# Reading side-chain swaps in a minibinder for an archaeal kinase

The target is a non-specific serine/threonine protein kinase from Archaea, possibly just one domain of it.

Target sequence: MLEKLETIGVKALKLISISDKDMVIKMEYIDGKKLSEHLNKTNMADICPKIGTIIAKLHANNIIHGDLTTSNMLLLKDEVYLIDFGLSFHSTKIEDKAVDLHLMKQALKSRHHSIWQHCFGLIASEYKKHYEDSEMVLKRLEKVEQRGRYK

Starting minibinder, 65 residues: GLHGYRVISAEARLRYNKKGELIGHVTAVYKKLDPDSDEEKTITYDVLVPDSFEALKIVESFFTQ

Predicted structure:
């Protein structure tokens, strides 16, 4: 019933399970490459959809990461892992999910300026495949950015 | 952090005490940084947590020193 966080990847973390039955949270160290240093135009078509899938799984489970930067993403054996959930929280609100995606876009603009638009397009495209409310989130993102940008 | 060691895993096993407060039984396993050593150390303690999400943040904090 619950989608397990263990497969979504976190730096130094492999979440085994969170369940009412077992009531255990377990994490392991992951020695992967930071995407802030590894993501580029030659690998973005492979990596960015994986980022989109991970964010979709978080949002489908009402988890807001709160710090979606490529410095908080690791690549190990062709899998992407998220790290640093220190700012994360639970929310069902479309607006909070849109803000989370806004952070992802701003991080791409800041760290990967020359490819950010293509990368975000790939992320958003895959996000839509894996989260049933994704269209509402992306529509809200556009509104949030329009209001914040002109002000 | 434990000097000369790196954390390789951590867990929180959750239970409710008699007052109904949520207790995390936290265990962290450290490996010696010396590549020629297989020595490991385990640290264990209990902590009150408001919910399982805060327990998650505690477990993660072992890795983000």
């Amino acid at each position: 019933m619950l989608e397990k966080l263990e497969t979504i990847g976190v730096k130094a973390l492999k979440l085994i399970s969170i369940s009412d039955k077992d009531m255990v949270i377990k994490m392991e160290y992951i020695d992967g490459k930071k995407l802030s240093e590894h993501l580029n135009k030659t690998n973005m078509a492979d990596i960015c959809p994986k980022i989109g899938t991970i964010i979709a799984k978080l949002h489908a489970n009402n988890i807001i990461h709160g710090d979606l930067t490529t410095s908080n993403m690791l690549l190990l054996k062709d899998e992407v892992y998220l790290i640093d959930f220190g700012l994360s929280f639970h929310s069902t609100k479309i607006e909070d999910k849109a803000v989370d995606l806004h952070l992802m876009k701003q991080a791409l603009k800041s760290r990967h300026h020359s490819i950010w638009q293509h990368c975000f397009g790939l992320i958003a495209s895959e996000y839509k495949k894996h989260y049933e409310d994704s269209e509402m989130v992306l529509k809200r993102l556009e509104k949030v950015e329009q209001r914040g940008r002109y002000k | 952090g434990l000097h000369g060691y790196r954390v390789i895993s951590a867990e929180a096993r959750l239970r409710y005490n008699k007052k109904g407060e949520l207790i995390g039984h936290v265990t962290a396993v450290y490996k010696k940084l010396d590549p020629d050593s297989d020595e490991e150390k385990t640290i264990t303690y209990d902590v009150l947590v408001p919910d399982s999400f805060e327990a998650l943040k505690i477990v993660e904090s072992f890795f983000t020193q």

The binder's first strand pairs with a target strand, making backbone hydrogen bonds from Ile8, Ala10, Ala12 and Leu14 to the target's Tyr29, Met27, Ile25 and Met23, respectively. The binder's helix lays Phe53, Leu56, Val59, Glu60 and Phe63 on a largely hydrophobic surface that includes the target's Leu13, Ile25, Met27, Ile63 and Phe89.

Every structure here is computed, and every outcome is inferred from those structures rather than measured. Each mutant carries swaps in the binder and is compared with the current lead, initially the starting design.

## Ile8Phe and Phe53Tyr

Problem: Are Ile8Phe and Phe53Tyr predicted to strengthen binding to the target?

Solution: No, predicted binding gets weaker, and the mutant cannot be placed reliably. In the current lead, Ile8 pairs with the target's Tyr29, while Phe53 rests on the target's Ile63, Ser88 and Phe89. A bulkier strand residue or a partly buried hydroxyl could be responsible.

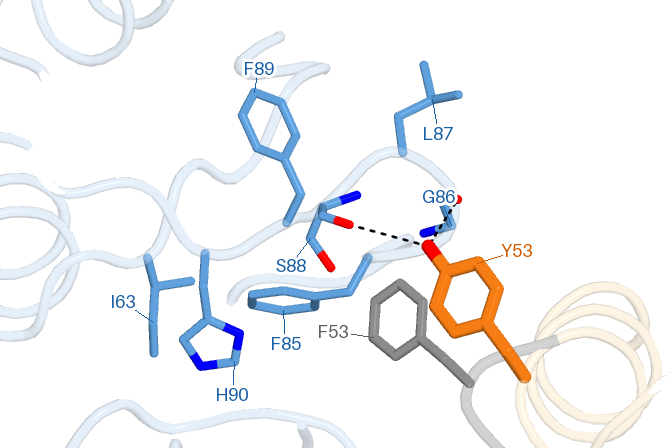
Phe53Tyr near the target's Ile63, Ser88 and Phe89, with the old side chain gray, the new one orange and target residues blue. These views use one predicted model apiece and draw its polar contacts as dashes; only those that persist from model to model count as bonds in the text.

## Leu14Met and Phe63Leu

Problem: Do Leu14Met and Phe63Leu make the modelled binder stickier?

Solution: No, it is modelled as less sticky, with an uncertain placement. Leu14 lies against the target's Met23, and Phe63 covers the target's Leu13, Met27, Glu28 and Tyr29. Both swaps stay hydrophobic, so shape may matter: methionine is more flexible, and leucine lacks the ring's broad face.

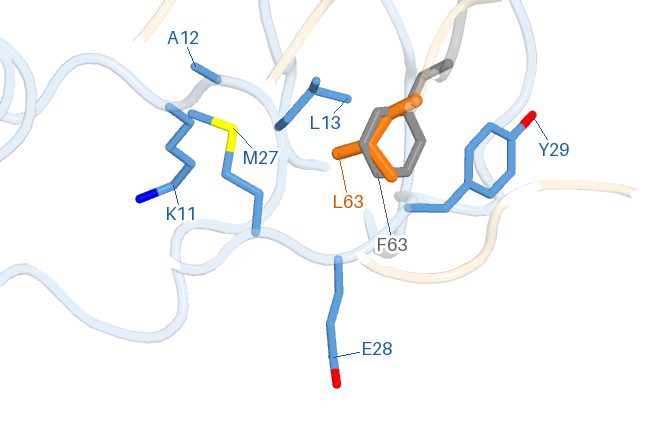
Phe63Leu beside the target's Leu13, Met27, Glu28 and Tyr29.

## Glu11Val, Arg15Leu, Lys57Thr and Phe63Ile

Problem: Are these four swaps worth making?

Solution: Probably not; binding is predicted to fall, and no dependable complex emerges. Valine removes the acid that lies against the target's Lys26, and isoleucine replaces the helix's Phe63 ring. Arg15 and Lys57 have little contact to lose, making the other two swaps likelier suspects.

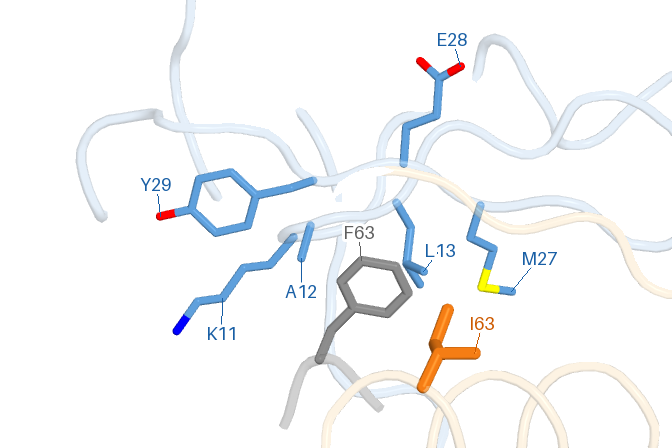
Phe63Ile, overlaid on the earlier pose, near the target's Leu13, Met27 and Tyr29.

## Lys57Gln

Problem: Is Lys57Gln expected to strengthen binding?

Solution: No, binding is expected to weaken, though the mutant's position is doubtful. Lys57, on the helix, only grazes the target's Phe85, Gly86 and Ser88. The swap removes a positive charge, but such faint contacts do not explain the decline.

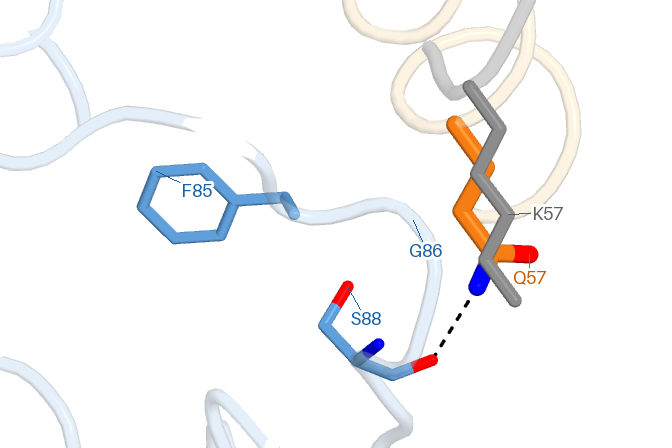
Lys57Gln by the target's Phe85, Gly86 and Ser88.

## Glu60Phe and Phe63Ile

Problem: Do Glu60Phe and Phe63Ile make the binder stickier in the model?

Solution: No, it comes out less sticky, without a trustworthy pose. Glu60 hydrogen-bonds to the backbone of the target's Asp84 and Phe85, but also sits near Asp84's like charge. Phenylalanine removes both the bonds and the repulsion. Because the Phe63 ring goes too, neither swap can be judged alone.

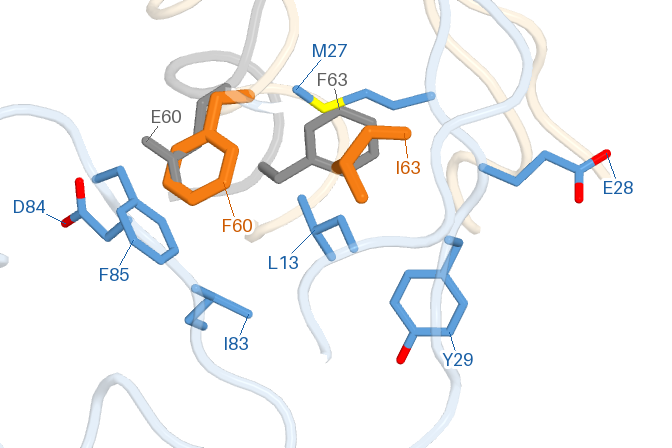
Glu60Phe and Phe63Ile near the target's Leu13, Met27, Asp84 and Phe85.

## Asp51Asn and Glu60Trp

Problem: Is it worth trying Asp51Asn with Glu60Trp?

Solution: Probably, yes. A large gain in binding is predicted, and this mutant becomes the current lead. Asp51, in the loop before the helix, has no lasting contact, whereas Asn51 meets the target's His90. Trp60 gives up glutamate's hydrogen bonds and lies against the target's Leu13, Met27, Asp84 and Phe85.

Nearby, the binder's Ser52 gains a hydrogen bond to the target's Asn61, and Leu56 reaches the target's Ile63. Removing two negative charges may let the helix settle better, though the credit cannot be divided.

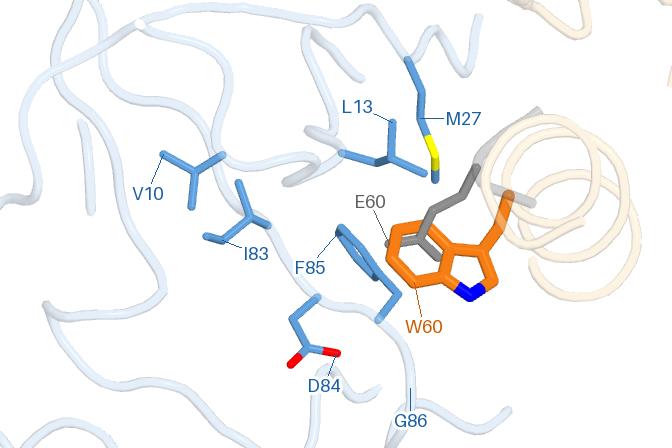
Glu60Trp among the target's Leu13, Met27, Asp84 and Phe85.

## Ser52Ala

Problem: Is Ser52Ala predicted to strengthen binding?

Solution: Yes, predicted binding strengthens, and the swap joins the current lead. Serine's hydrogen bond to the target's Asn61 disappears, and alanine touches the target's Met23 instead. A small nonpolar group probably suits this spot, and alanine's preference for helices may also help.

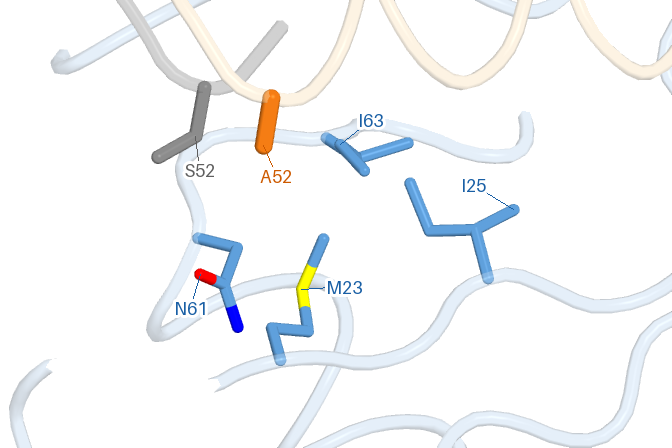
Ser52Ala near the target's Met23, Ile25, Asn61 and Ile63.

## Asn51Gly and Gln65Glu

Problem: Are Asn51Gly and Gln65Glu expected to make the binder stickier?

Solution: No, it is expected to be far less sticky. Glycine loses Asn51's contact with the target's His90 and may loosen the loop. Terminal residue 65 makes no lasting contact in either form, which points toward position 51, although the added negative charge could contribute.

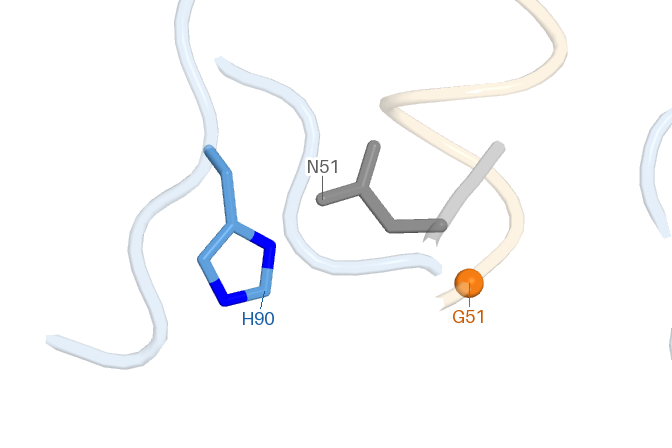
Asn51Gly beside the target's His90.

## Ile8Val and Phe53Leu

Problem: Would Ile8Val and Phe53Leu be worthwhile?

Solution: Probably not; the prediction is for weaker binding. Ile8 now only brushes the target's Met27, Glu28 and Tyr29, and valine brushes just the latter two. Leu53 keeps the ring's target partners, Ile63, Ser88, Phe89 and His90. The contacts reveal little, but leucine may fill this partly aromatic patch less well.

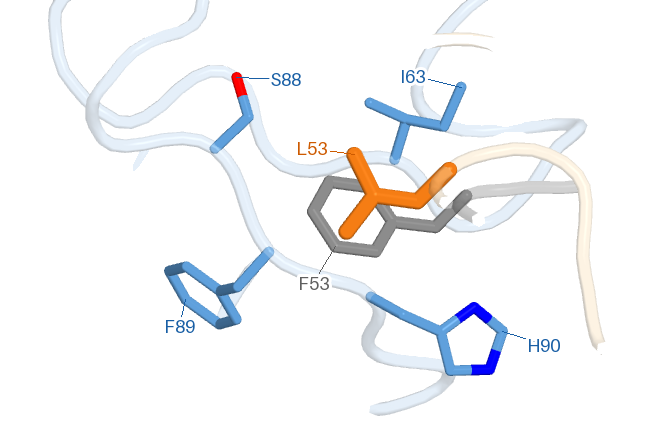
Phe53Leu against the target's Ile63, Ser88, Phe89 and His90.

## Glu11Gln, Ala12Val, Arg15Met and Leu56Gly

Problem: Do these four swaps strengthen computed binding?

Solution: No, computed binding gets much weaker, and the placement is unreliable. Leu56 spans the target's Ile25, Met27, Ile63 and Phe85, so glycine would likely leave a hole and destabilize the helix. The other three swaps alter the pairing strand, including the acid beside the target's Lys26, and may share the blame.

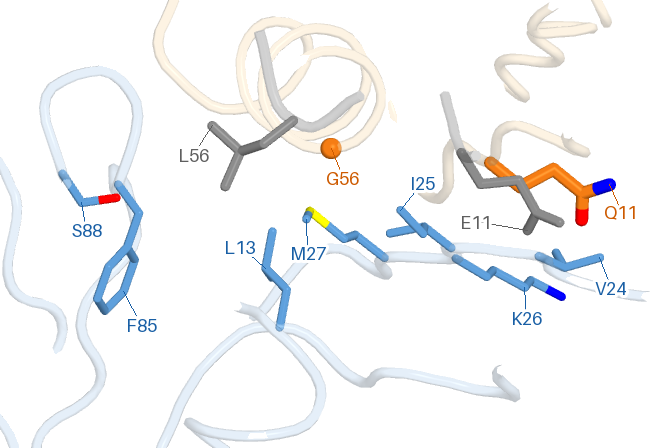
Leu56Gly and Glu11Gln near the target's Ile25, Lys26, Met27 and Phe85.

## Glu11Ile, Leu14Asn, Asn51Leu and Leu56Lys

Problem: Does this combination make the modelled binder stickier?

Solution: No, it is modelled as much less sticky, with no convincing pose. Lysine brings a charge to Leu56's hydrophobic seat, and asparagine puts a polar group beside the target's Met23. The binder's polar partners for the target's Lys26 and His90 meanwhile turn greasy. Any of these could hurt.

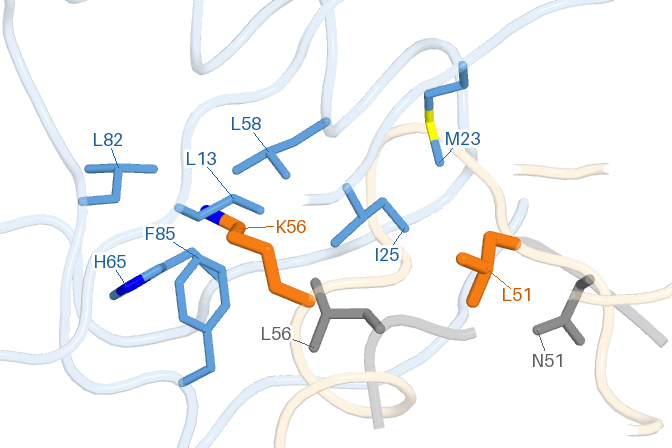
Leu56Lys and Asn51Leu, overlaid on the earlier pose, with the target's Leu13, Met23, Ile25 and Phe85.

## Ala52Leu, Phe53Met, Ala55Arg and Phe63Gln

Problem: Are these four helix swaps worth it?

Solution: Probably not; binding is predicted to fall sharply, and the complex is uncertain. Both aromatic rings on the binding face go, including the one now covering the target's Lys11, Met27, Glu28 and Tyr29. Larger side chains also replace alanines near the target's Met23 and Ile25. Lost packing and crowding are both plausible.

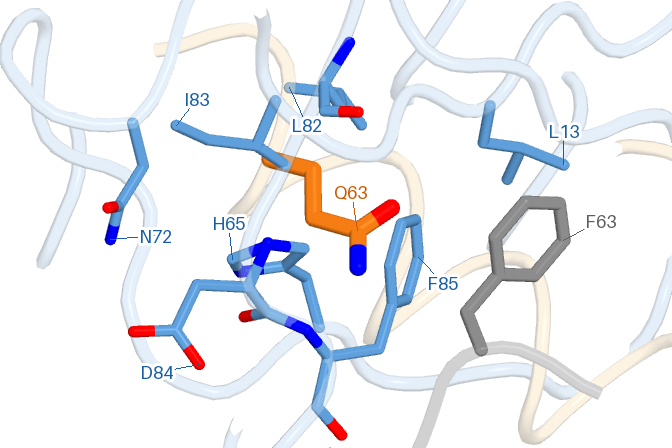
Phe63Gln, overlaid on the earlier pose, with the target's Leu13, Asp84 and Phe85.

## Leu14Val, Tyr16Trp, Phe63Tyr and Gln65Thr

Problem: Is this set predicted to strengthen binding?

Solution: No, predicted binding gets weaker. Val14 keeps its backbone bond but shifts its packing from the target's Met23 to Ile25. Trp16 meets the target's Lys21, as tyrosine does, and Thr65 stays clear. Tyr63 hydrogen-bonds to the backbone of the target's Met27 but loses Glu28, while the binder's Arg13 gains the target's Ile18 and a salt bridge to Asp22. Added bonds apparently fail to offset the altered packing.

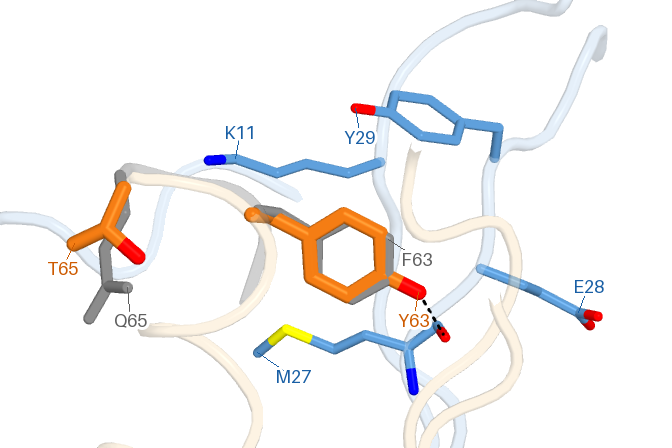
Phe63Tyr and Gln65Thr with the target's Lys11, Met27, Glu28 and Tyr29.

## Lys57Gln

Problem: Is Lys57Gln expected to make the current lead stickier?

Solution: No, it is expected to be about equally sticky, so the lead keeps lysine. Here Lys57 has no lasting contact, and glutamine only skims the target's Ser88. The same swap fares worse in the starting design, so its effect seems to depend on the surrounding sequence.

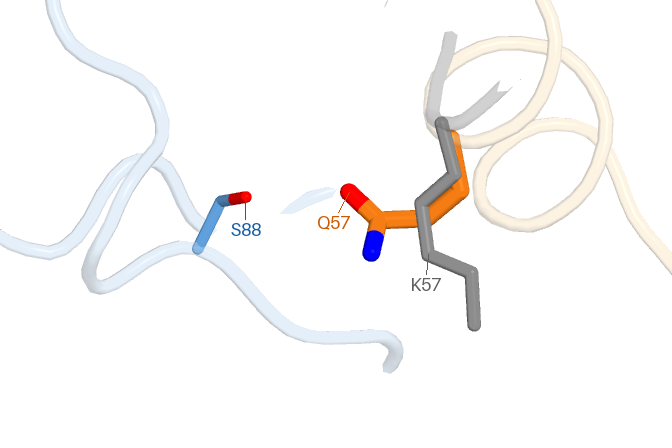
Lys57Gln beside the target's Ser88.

## Ala12Val, Asp46Glu, Asn51Asp and Trp60Glu

Problem: Is this group of swaps worth making?

Solution: Probably not; a large drop in binding is predicted. Val12 keeps its backbone bond to the target's Ile25 and adds packing there, while Glu46 stays off the interface. Asp51 still touches the target's His90, but Glu60 retains only the target's Met27, losing Phe85. Restoring the two original acids is a plausible cause, though not an isolated one.

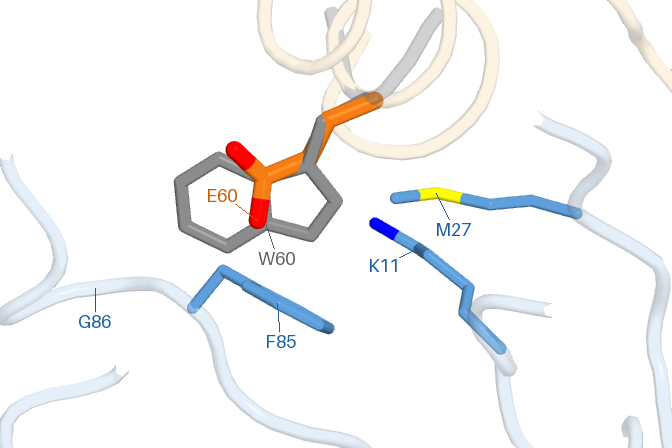
Trp60Glu near the target's Lys11, Met27 and Phe85.

## Leu2Ile, Val29Ile, Asp36Arg and Trp60Gln

Problem: Do these swaps strengthen binding in the model?

Solution: Yes, modelled binding strengthens, and all four pass into the current lead. Binder positions 2, 29 and 36 have no lasting target contact before or after. Gln60 keeps the target's Met27 but loses Phe85, while Ala52 gains the target's Ile63 and Leu56 leaves Met27.

Neutral glutamine makes the same contact as glutamate in the preceding mutant, hinting that charge matters more than bulk here. The remote swaps could also help through folding or overall charge.

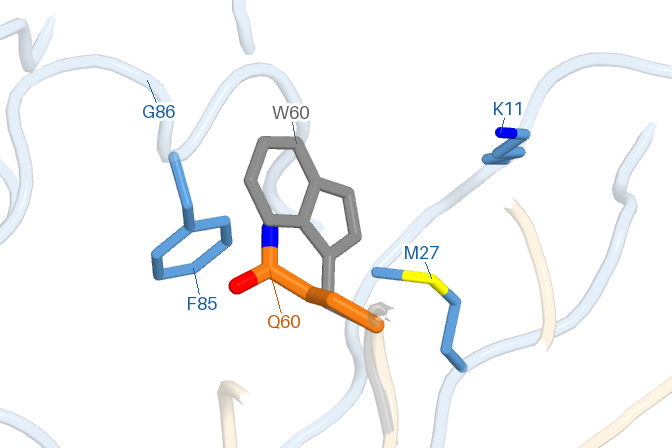
Trp60Gln near the target's Lys11, Met27 and Phe85.

## Arg36Lys and Ala52Lys

Problem: Are Arg36Lys and Ala52Lys predicted to make the binder stickier?

Solution: No, the prediction is far less sticky. Position 36 stays positive and off the interface. Lys52 hydrogen-bonds to the target's Asn61 and touches Met23, but loses alanine's contact with Ile63. The binder's Leu56 regains the target's Met27, while Ser9 leaves Glu28. A long, charged side chain probably disturbs the helix's seating.

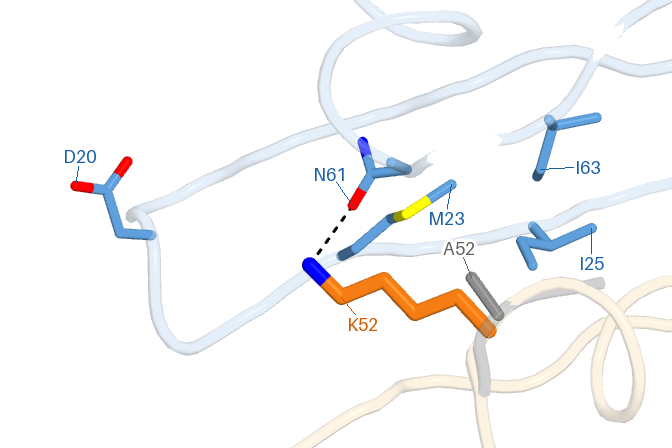
Ala52Lys near the target's Met23, Asn61 and Ile63.

## Ala12Lys, Leu56Met, Gln60Arg and Phe63Lys

Problem: Are these swaps worth a try?

Solution: Probably not; binding is predicted to fall steeply, with no reliable placement. Three positive charges arrive at positions facing the target's hydrophobic Ile25 and Met27, where shedding water would likely be costly. Methionine also replaces Leu56 against the target's Ile25, Ile63 and Phe85.

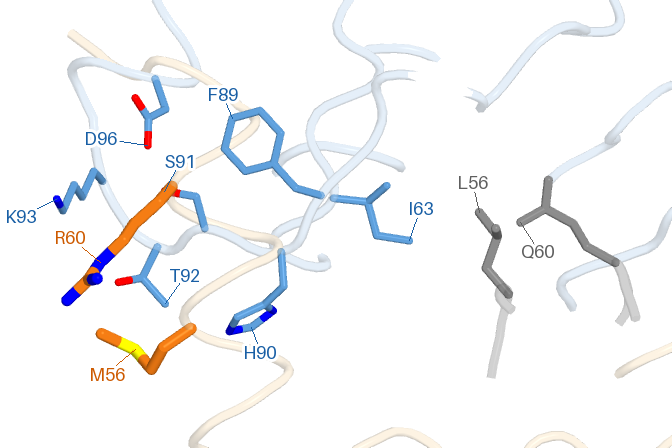
Leu56Met and Gln60Arg, overlaid on the earlier pose, with the target's Ile63, Phe89 and His90.

## Phe53Glu and Leu56Lys

Problem: Are Phe53Glu and Leu56Lys expected to strengthen binding?

Solution: No, expected binding gets much weaker, and the pose is in doubt. Both residues press on the target's Ile63, with Phe53 also reaching Phe89 and Leu56 reaching Ile25 and Phe85. Charged replacements probably suit this oily surface poorly, even if they could pair with each other.

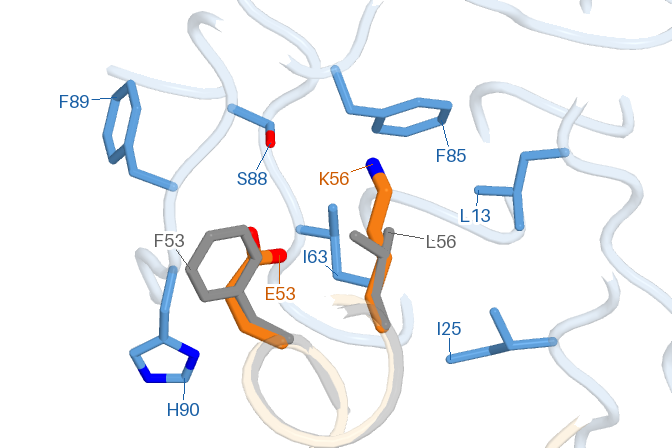
Leu56Lys and Phe53Glu, overlaid on the earlier pose, with the target's Ile25, Ile63, Phe85 and Phe89.

## What this target wants

The best design carries Leu2Ile, Val29Ile, Asp36Arg, Asp51Asn, Ser52Ala and Glu60Gln. It is predicted to bind far better than the start, with a confidently modelled interface.

Final sequence: GIHGYRVISAEARLRYNKKGELIGHVTAIYKKLDPRSDEEKTITYDVLVPNAFEALKIVQSFFTQ

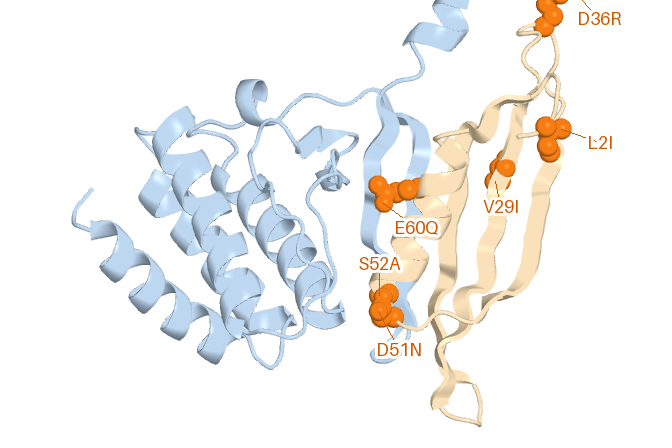
The final complex, with the target pale blue, the binder pale orange and side chains that differ from the start as orange spheres.

The predictions favor a strand that pairs the binder's Ala10, Ala12 and Leu14 with the target's Met27, Ile25 and Met23, with Glu11 beside the target's Lys26. On the helix, they favor phenylalanine at 53 against the target's Phe89 and His90, and at 63 against Met27 and Tyr29. Between those rings, Leu56 covers the target's Ile25, Ile63 and Phe85, and Val59 meets Met27. Every mutant replacing Phe53, Leu56 or Phe63 fares worse, though always with other swaps present.

Position 52 does best with small, nonpolar alanine, the only gain traced to a single swap. The better designs also have asparagine at 51 and an uncharged residue, glutamine or tryptophan, at 60. The predictions argue against charges on the helix's binding face, glycine at 51 or 56, and giving up close packing for an extra hydrogen bond.